# Side-chain swaps in a minibinder against HmoA

The target was the bacterial heme-degrading monooxygenase HmoA.

Target sequence: MVLEVADLRAADGGGEAFESTIRHGLDAVLSTSRGFVGYQLRRSVESPDRYLLMIEWASVEDHTVGFRESAAYEQWSAIVRPVFRGAPNVEHFALRASSTSER

Starting minibinder: DALKRYFADAMIGGLLVYFERKKDYSPEVVRRALDNLMTIFRNLGFEAFTDEQLLELVREVNPKYAEAIEKLIEIARQQ

A model of the two together, with the target as the first chain:
């Protein structure tokens, strides 16, 4: 299990239109991708045009090889490229600790 | 509605970009991609269970893509 974190900027400054595009694109495209577990979209309080898109994958390879080299990646890119300002910064993180009970 | 059409157009275009870049693909690869496109369309709320329904939707969404999708369907049926 790994967390992909995409640090991105909304071209229109952010808000419902941007968020709706991201939500519907994820639901349409990533729901069919092997290894996709779930996502969270968080908006920066300090910089309202900045978002973190956090996607959980079963493995890094499911994202970097499976998804990134698929038709789904090209389809996702076509949805989001018009609404991003610049390229997102993407990194992967492993869960090491959590503050909640996992029950 | 306009949002569903936006997404549908992007899904078709993205698929076609993928195959333009891939250069070399088998009927099996093409069949899986078309089936996945139909699943995506169904998730968007379109009725897309057959190649004929898919092609009809493509023509309605963006007729410029229709010839390319038709060729992919033709490839997918070579078994």

All structures and binding outcomes below were computed rather than measured.

## Design 1: Y6W, A10M and R21H

On the binder's first helix, Y6 hydrogen-bonded to the backbone of target I79, A10 rested against target A78 and I79, and R21 formed a salt bridge with target E74. For predicted binding, the three swaps made the binder far inferior to the starting design, which remained the current lead.

The variant could not be placed reliably on the target. Larger side chains at 6 and 10 may have crowded the interface, and the mostly neutral histidine probably weakened the salt bridge.

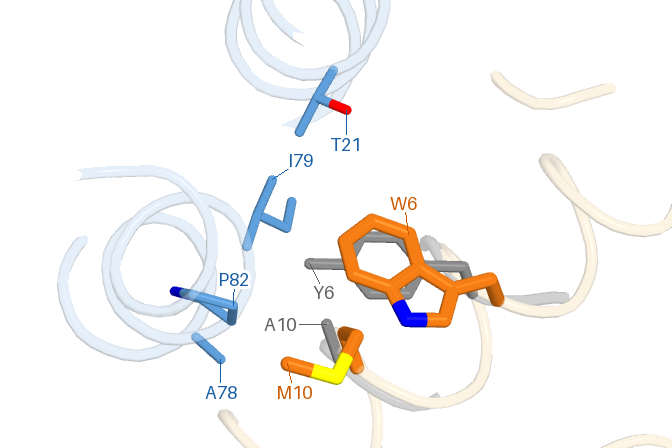
Y6W and A10M near target T21, A78, I79 and P82, with old side chains gray, new ones orange and target residues blue. Each close-up shows one of several predicted models, with close polar atoms joined by dashes; a bond that most other predictions lack is treated as absent in the text.

## Design 2: M11G, G14E and R21K

Binder M11 lay against target V29, Q75 and I79, and its backbone hydrogen-bonded to Q75. Binder G14 grazed target Q75 and E74, the salt-bridge partner of binder R21. Predicted binding strength seemed far lower than for the current lead.

No dependable complex emerged. Glycine removed a hydrophobic side chain and may have loosened the helix, while the new glutamate may have been repelled by target E74.

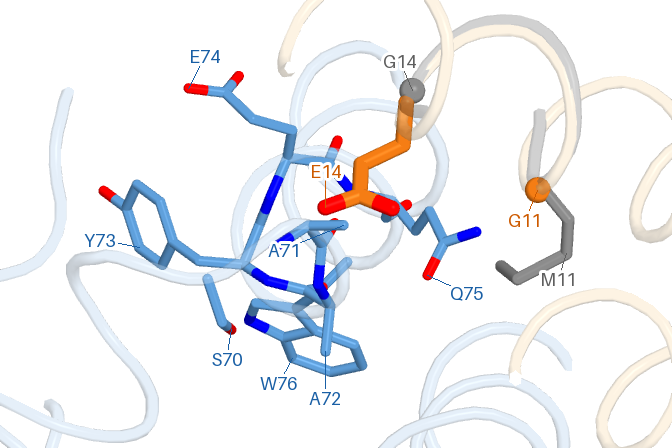
M11G and G14E, overlaid on the earlier pose beside target S70 through W76.

## Design 3: L15R

Binder L15 only brushed target A71 and Q75. On this prediction, L15R would make binding much weaker.

The binding geometry was uncertain. The faint original contacts did not explain so large a loss, though a long, charged side chain may have been hard to accommodate here.

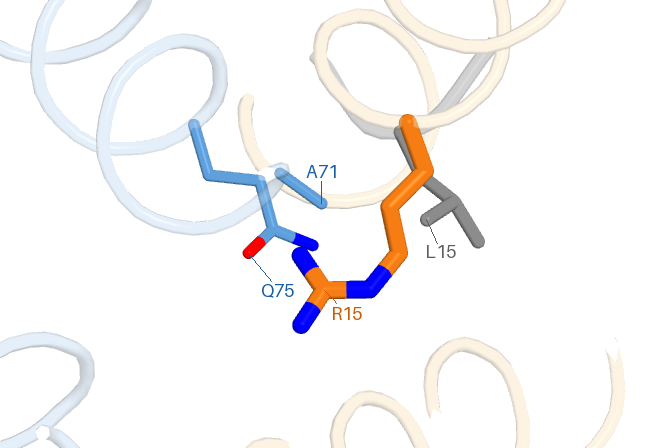
L15R, overlaid on the earlier pose beside target A71 and Q75.

## Design 4: L15Q

The same leucine, near target A71 and Q75, became glutamine. The swap was predicted to roughly preserve affinity, and the current lead stayed.

Binder Q15 kept both light contacts, and binder R21 gained packing against target E74. Position 15 apparently tolerated a polar side chain that carried no charge.

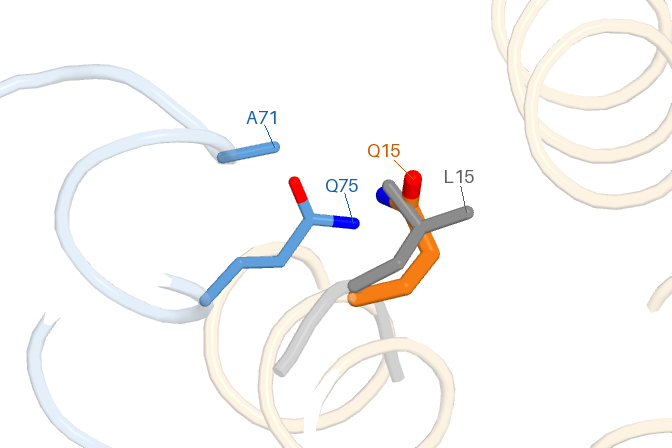
L15Q beside target A71 and Q75.

## Design 5: A10F

Phenylalanine replaced the small binder A10, which sat against target A78 and I79. In modelled binding, the variant was far inferior to the current lead.

It had no well-defined position on the target. A space suited to alanine's methyl group probably could not hold an aromatic ring without pushing the helices apart.

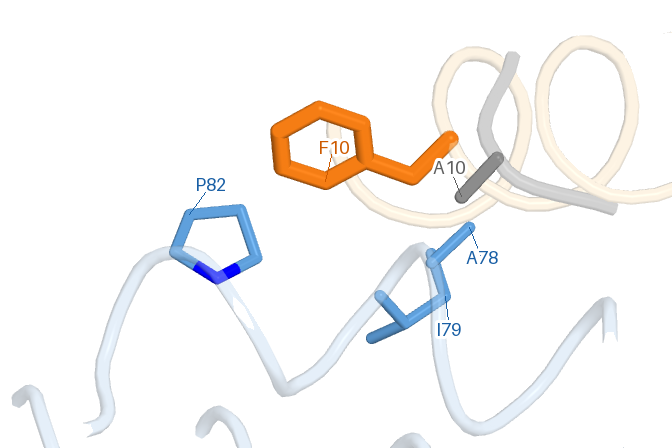
A10F beside target A78, I79 and P82.

## Design 6: L15M

Methionine replaced binder L15 at its glancing contact with target A71 and Q75. Computed binding strength seemed about level with the current lead, which was retained.

Binder M15 skimmed only target Q75, and binder R21 again settled against target E74. As with glutamine, a neutral, flexible replacement appeared to cost little and add little.

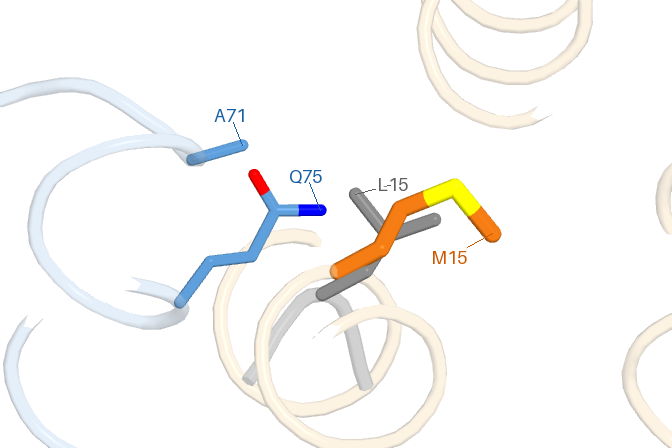
L15M beside target A71 and Q75.

## Design 7: M11Q, L15T and Y18R

Binder M11 contacted target V29, Q75 and I79, L15 lay near target A71 and Q75, and Y18 covered target S70 and A71. The swaps were predicted to make binding much weaker.

No reliable arrangement was found. Losing hydrophobic character at 11, adding a poorer helix former at 15 and exchanging a ring for a charge at 18 could each have contributed.

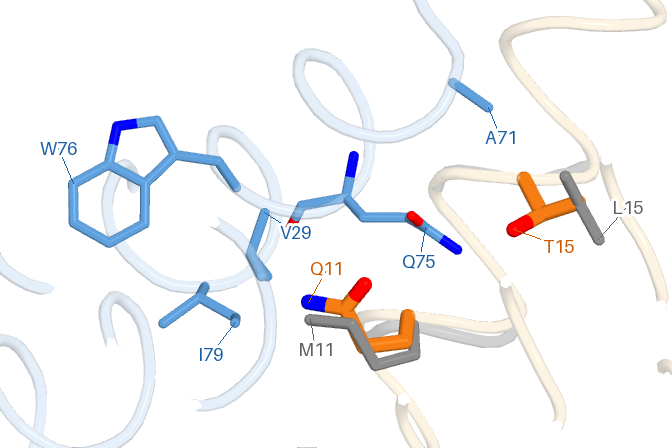
M11Q and L15T, overlaid on the earlier pose near target V29, A71, Q75 and I79.

## Design 8: Y6T and A10Y

Binder Y6 bonded to the backbone of target I79, while A10 fitted against target A78 and I79. The pair of swaps was predicted to lower affinity.

The new contacts could not be trusted. Threonine was probably too short for the original hydrogen bond, and tyrosine at 10 likely posed the same size problem as methionine and phenylalanine.

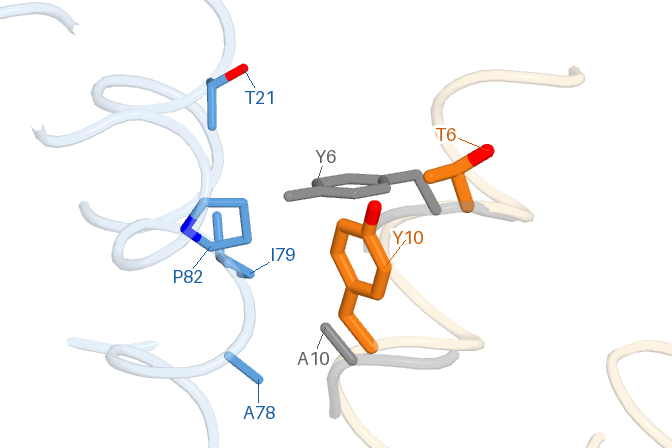
A10Y and Y6T near target T21, A78, I79 and P82.

## Design 9: F7I

The ring of binder F7 lay against target T21, H24 and I79. For predicted binding, F7I made the binder far superior, and this design became the current lead.

Binder I7 kept the contacts with target H24 and I79, and binder L3 now reached target S20, T21 and H24, although binder M11 lost its contact with target I79. The smaller hydrophobic side chain may have let the start of the helix settle closer, bringing a neighbouring residue into the interface.

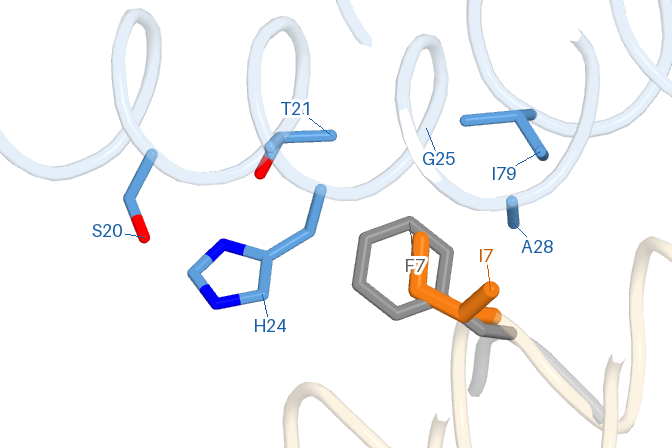
F7I among target S20, T21, H24, A28 and I79.

## Design 10: N43S

In the current lead, N43 on the binder's second helix made only marginal contact with target S31. Predicted binding strength with serine seemed about unchanged, and the swap was not kept.

Binder S43 had no persistent partner on the target. Shortening the side chain presumably sacrificed little because the asparagine had contributed little in this setting.

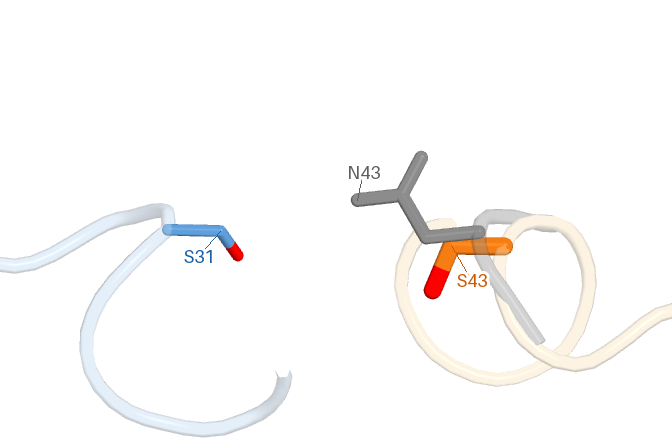
N43S beside target S31.

## Design 11: M11I and R21K

Binder M11 now touched target A28, V29 and Q75, with a backbone hydrogen bond to Q75. Binder R21 leaned on target E74 and paired with its charge. On this prediction, the swaps would make binding stronger, and both entered the current lead.

Binder I11 retained the backbone bond and contacted target Q75 and I79, while K21 preserved the salt bridge. On the second helix, I40 gained contact with target V29, and N43 met target A28 and hydrogen-bonded to its backbone. Better seating of that helix may explain the gain, but neither swap was tested alone.

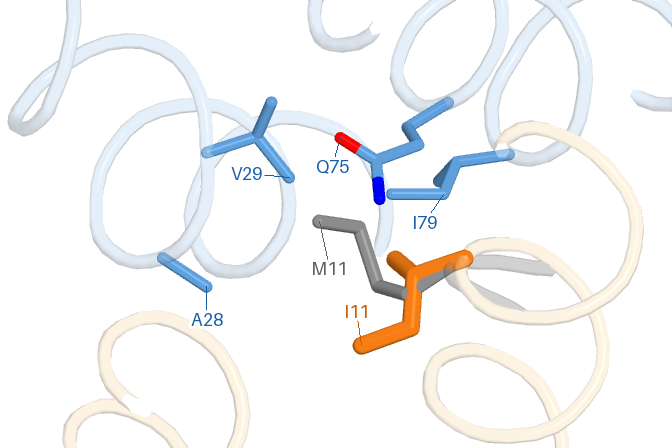
M11I among target A28, V29, Q75 and I79.

## Design 12: Y18I, I40V and L44Y

Binder Y18 spanned target S70, A71 and E74, I40 rested on target A28 and V29, and L44 also met target A28. The combination was predicted to lower affinity sharply.

The binder's placement became uncertain. Smaller side chains at 18 and 40 may have left gaps, while tyrosine at 44 may have been too bulky.

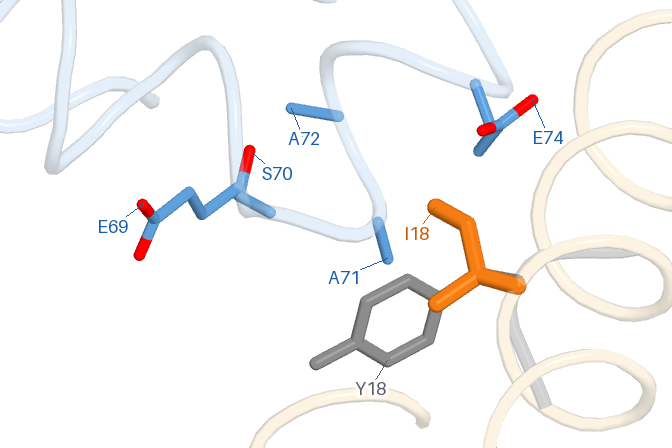
Y18I, overlaid on the earlier pose near target S70, A71 and E74.

## Design 13: I40T

Binder I40, against target A28 and V29, became the smaller, polar threonine. In modelled binding, the variant was inferior to the current lead.

Binder T40 touched target A28 and hydrogen-bonded to its backbone but did not reach target V29. Binder N43 lost both its packing and its bond to target A28. The new hydrogen bond apparently did not repay those losses.

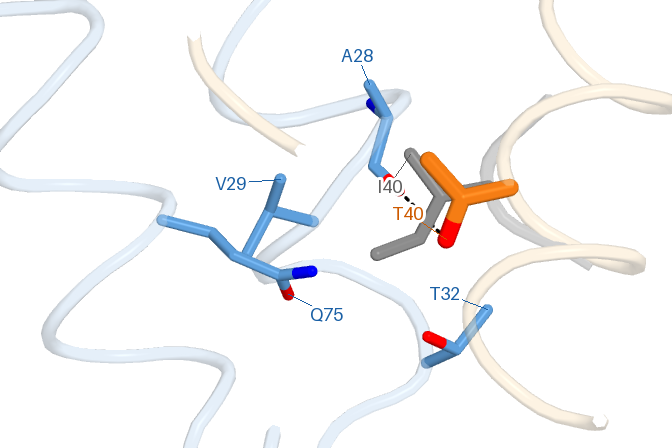
I40T near target A28, V29, T32 and Q75.

## Design 14: I11S, N36H and I40E

Binder I11 engaged target Q75 and I79, N36 hydrogen-bonded to target T32, and I40 covered target A28 and V29. Computed binding strength seemed far lower than for the current lead.

No credible bound arrangement remained. Replacing both isoleucines probably stripped hydrophobic packing from the interface, and burying glutamate against nonpolar residues would have been costly.

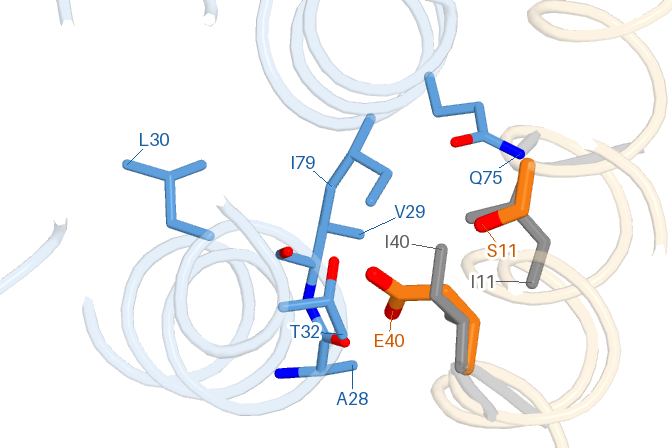
I11S and I40E, overlaid on the earlier pose near target A28, V29, Q75 and I79.

## Design 15: I7N, Y18A and K22D

Binder I7 sat against target H24 and I79, Y18 lay across target S70, A71 and E74, and K22 just reached target E69. On this prediction, the swaps would make binding much weaker.

The complex was poorly defined. Likely causes included lost nonpolar surface at 7 and 18 and a new negative charge near target E69, though their effects could not be separated.

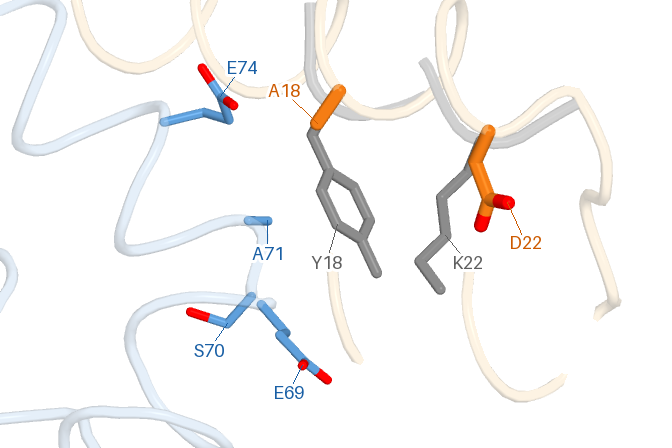
Y18A and K22D, overlaid on the earlier pose near target E69, S70, A71 and E74.

## Design 16: L3F and I40V

Binder L3 nestled against target S20, T21 and H24, and binder I40 against target A28 and V29. The variant was predicted to lower affinity greatly.

Binder F3 lost target T21, V40 lost target V29, and Y6 stopped packing against target I79. Both replacements were hydrophobic, which suggested that shape also mattered at one or both positions.

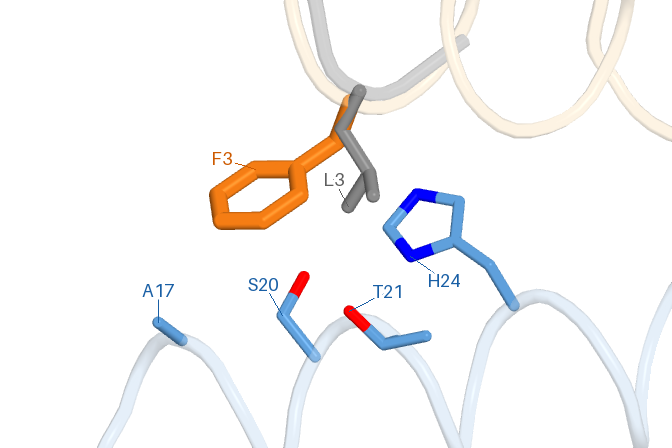
L3F near target A17, S20, T21 and H24.

## Design 17: N36L

Binder N36, which hydrogen-bonded to target T32, became the similarly sized but nonpolar leucine. For predicted binding, this made the binder far inferior to the current lead.

Its position on the target could not be established. Leucine's side chain could not make the hydrogen bond and, alongside binder I11 and I40, perhaps could not reach compensating contacts.

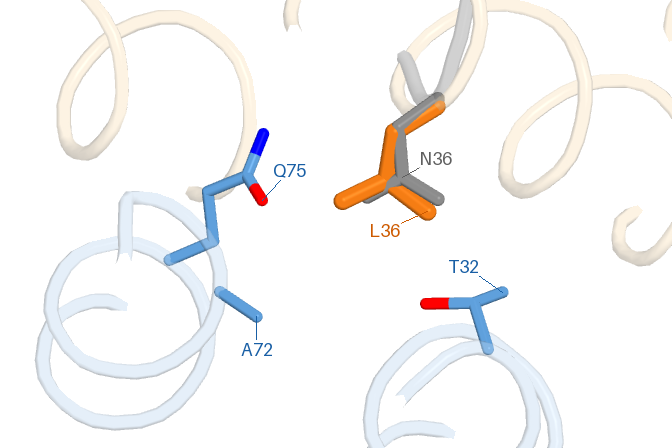
N36L, overlaid on the earlier pose near target T32, A72 and Q75.

## Design 18: I11M, N36L and I40T

Binder I11 contacted target Q75 and I79, N36 bonded to target T32, and I40 lay on target A28 and V29. Predicted binding strength seemed higher than for the current lead, and all three swaps were carried forward.

Binder L36 fitted among target T32, A71, A72 and Q75. Binder T40 touched target V29 and Q75 and hydrogen-bonded to the latter. The restored M11 kept the packing on target Q75 and I79 but lacked the backbone bond.

N36L and I40T had each been unfavorable alone, so their effects depended on their neighbours. Together with flexible methionine, they may have allowed a rearrangement around target Q75, with leucine covering it and threonine satisfying its amide.

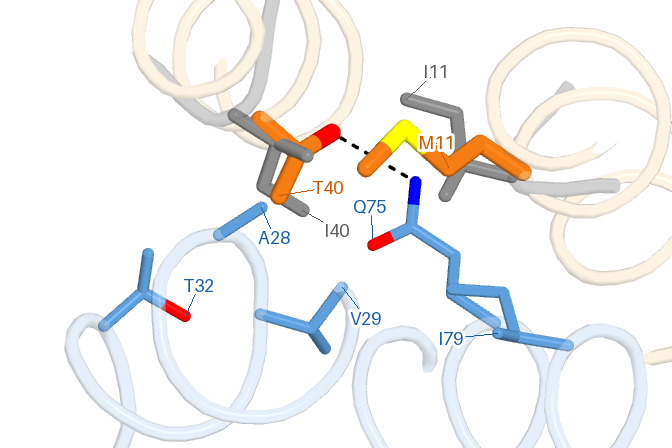
I40T and I11M among target A28, V29, T32, Q75 and I79.

## Design 19: V29T, T40Q and R42K

The binder's own V29 and R42 had no lasting target contacts. Binder T40 touched the target's V29 and Q75 and hydrogen-bonded to Q75. On this prediction, the swaps would make binding weaker, so the current lead stood.

Binder T29 and K42 stayed out of the interface, and Q40 kept the hydrogen bond but lost the packing. Binder M11 traded its packing on target Q75 and I79 for contact with target V29 and a backbone bond to Q75. Binder L36 lost target T32, while binder V17 gained target E74. The longer glutamine plausibly disturbed the fit, although it was not tested alone.

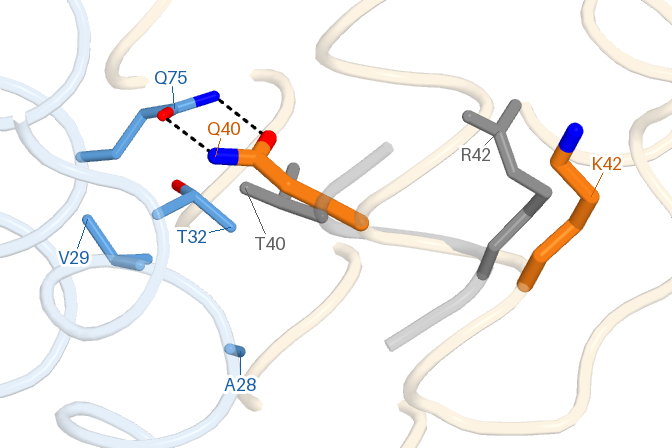
T40Q and R42K, shown with target A28, V29, T32 and Q75.

## The final design

Design 18 was the best overall, with far stronger predicted binding than the start and a confidently modelled interface. It carried F7I, R21K, N36L and I40T, with position 11 back at methionine.

Final sequence: DALKRYIADAMIGGLLVYFEKKKDYSPEVVRRALDLLMTTFRNLGFEAFTDEQLLELVREVNPKYAEAIEKLIEIARQQ

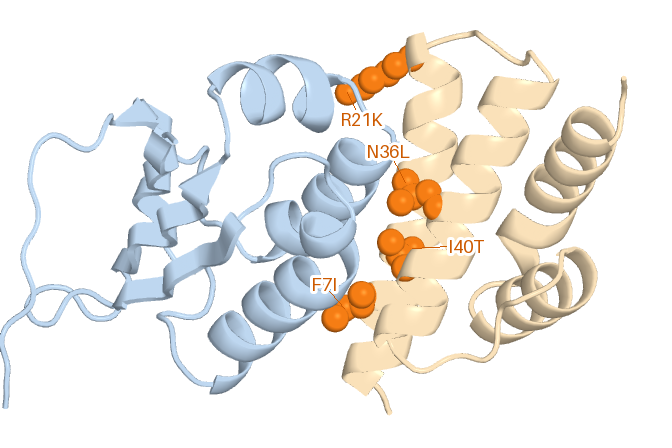
The whole final complex, with the target pale blue, the binder pale orange and side chains that differ from the start as orange spheres.

## What HmoA wanted from a binder

On the binder's first helix, the predictions favored a closely fitted hydrophobic face: L3 and a compact I7 around target H24, a small A10 against target A78 and I79, and methionine or isoleucine at 11, depending on its neighbours. Flanking these were Y6, bonded to the backbone of target I79, Y18 across target S70, A71 and E74, and a positive side chain at 21 for target E74.

On the second helix, they favored nonpolar L36 and small, polar T40 around target Q75, provided these came as a set with M11. Binder N43 added a hydrogen bond to the backbone of target A28.

The predictions argued against bulk at binder position 10, phenylalanine at 7, arginine at 15, and N36L or I40T alone. Designs with glycine or polar residues at 11, or without the tyrosine at 18, also fared poorly, although those swaps always came with others.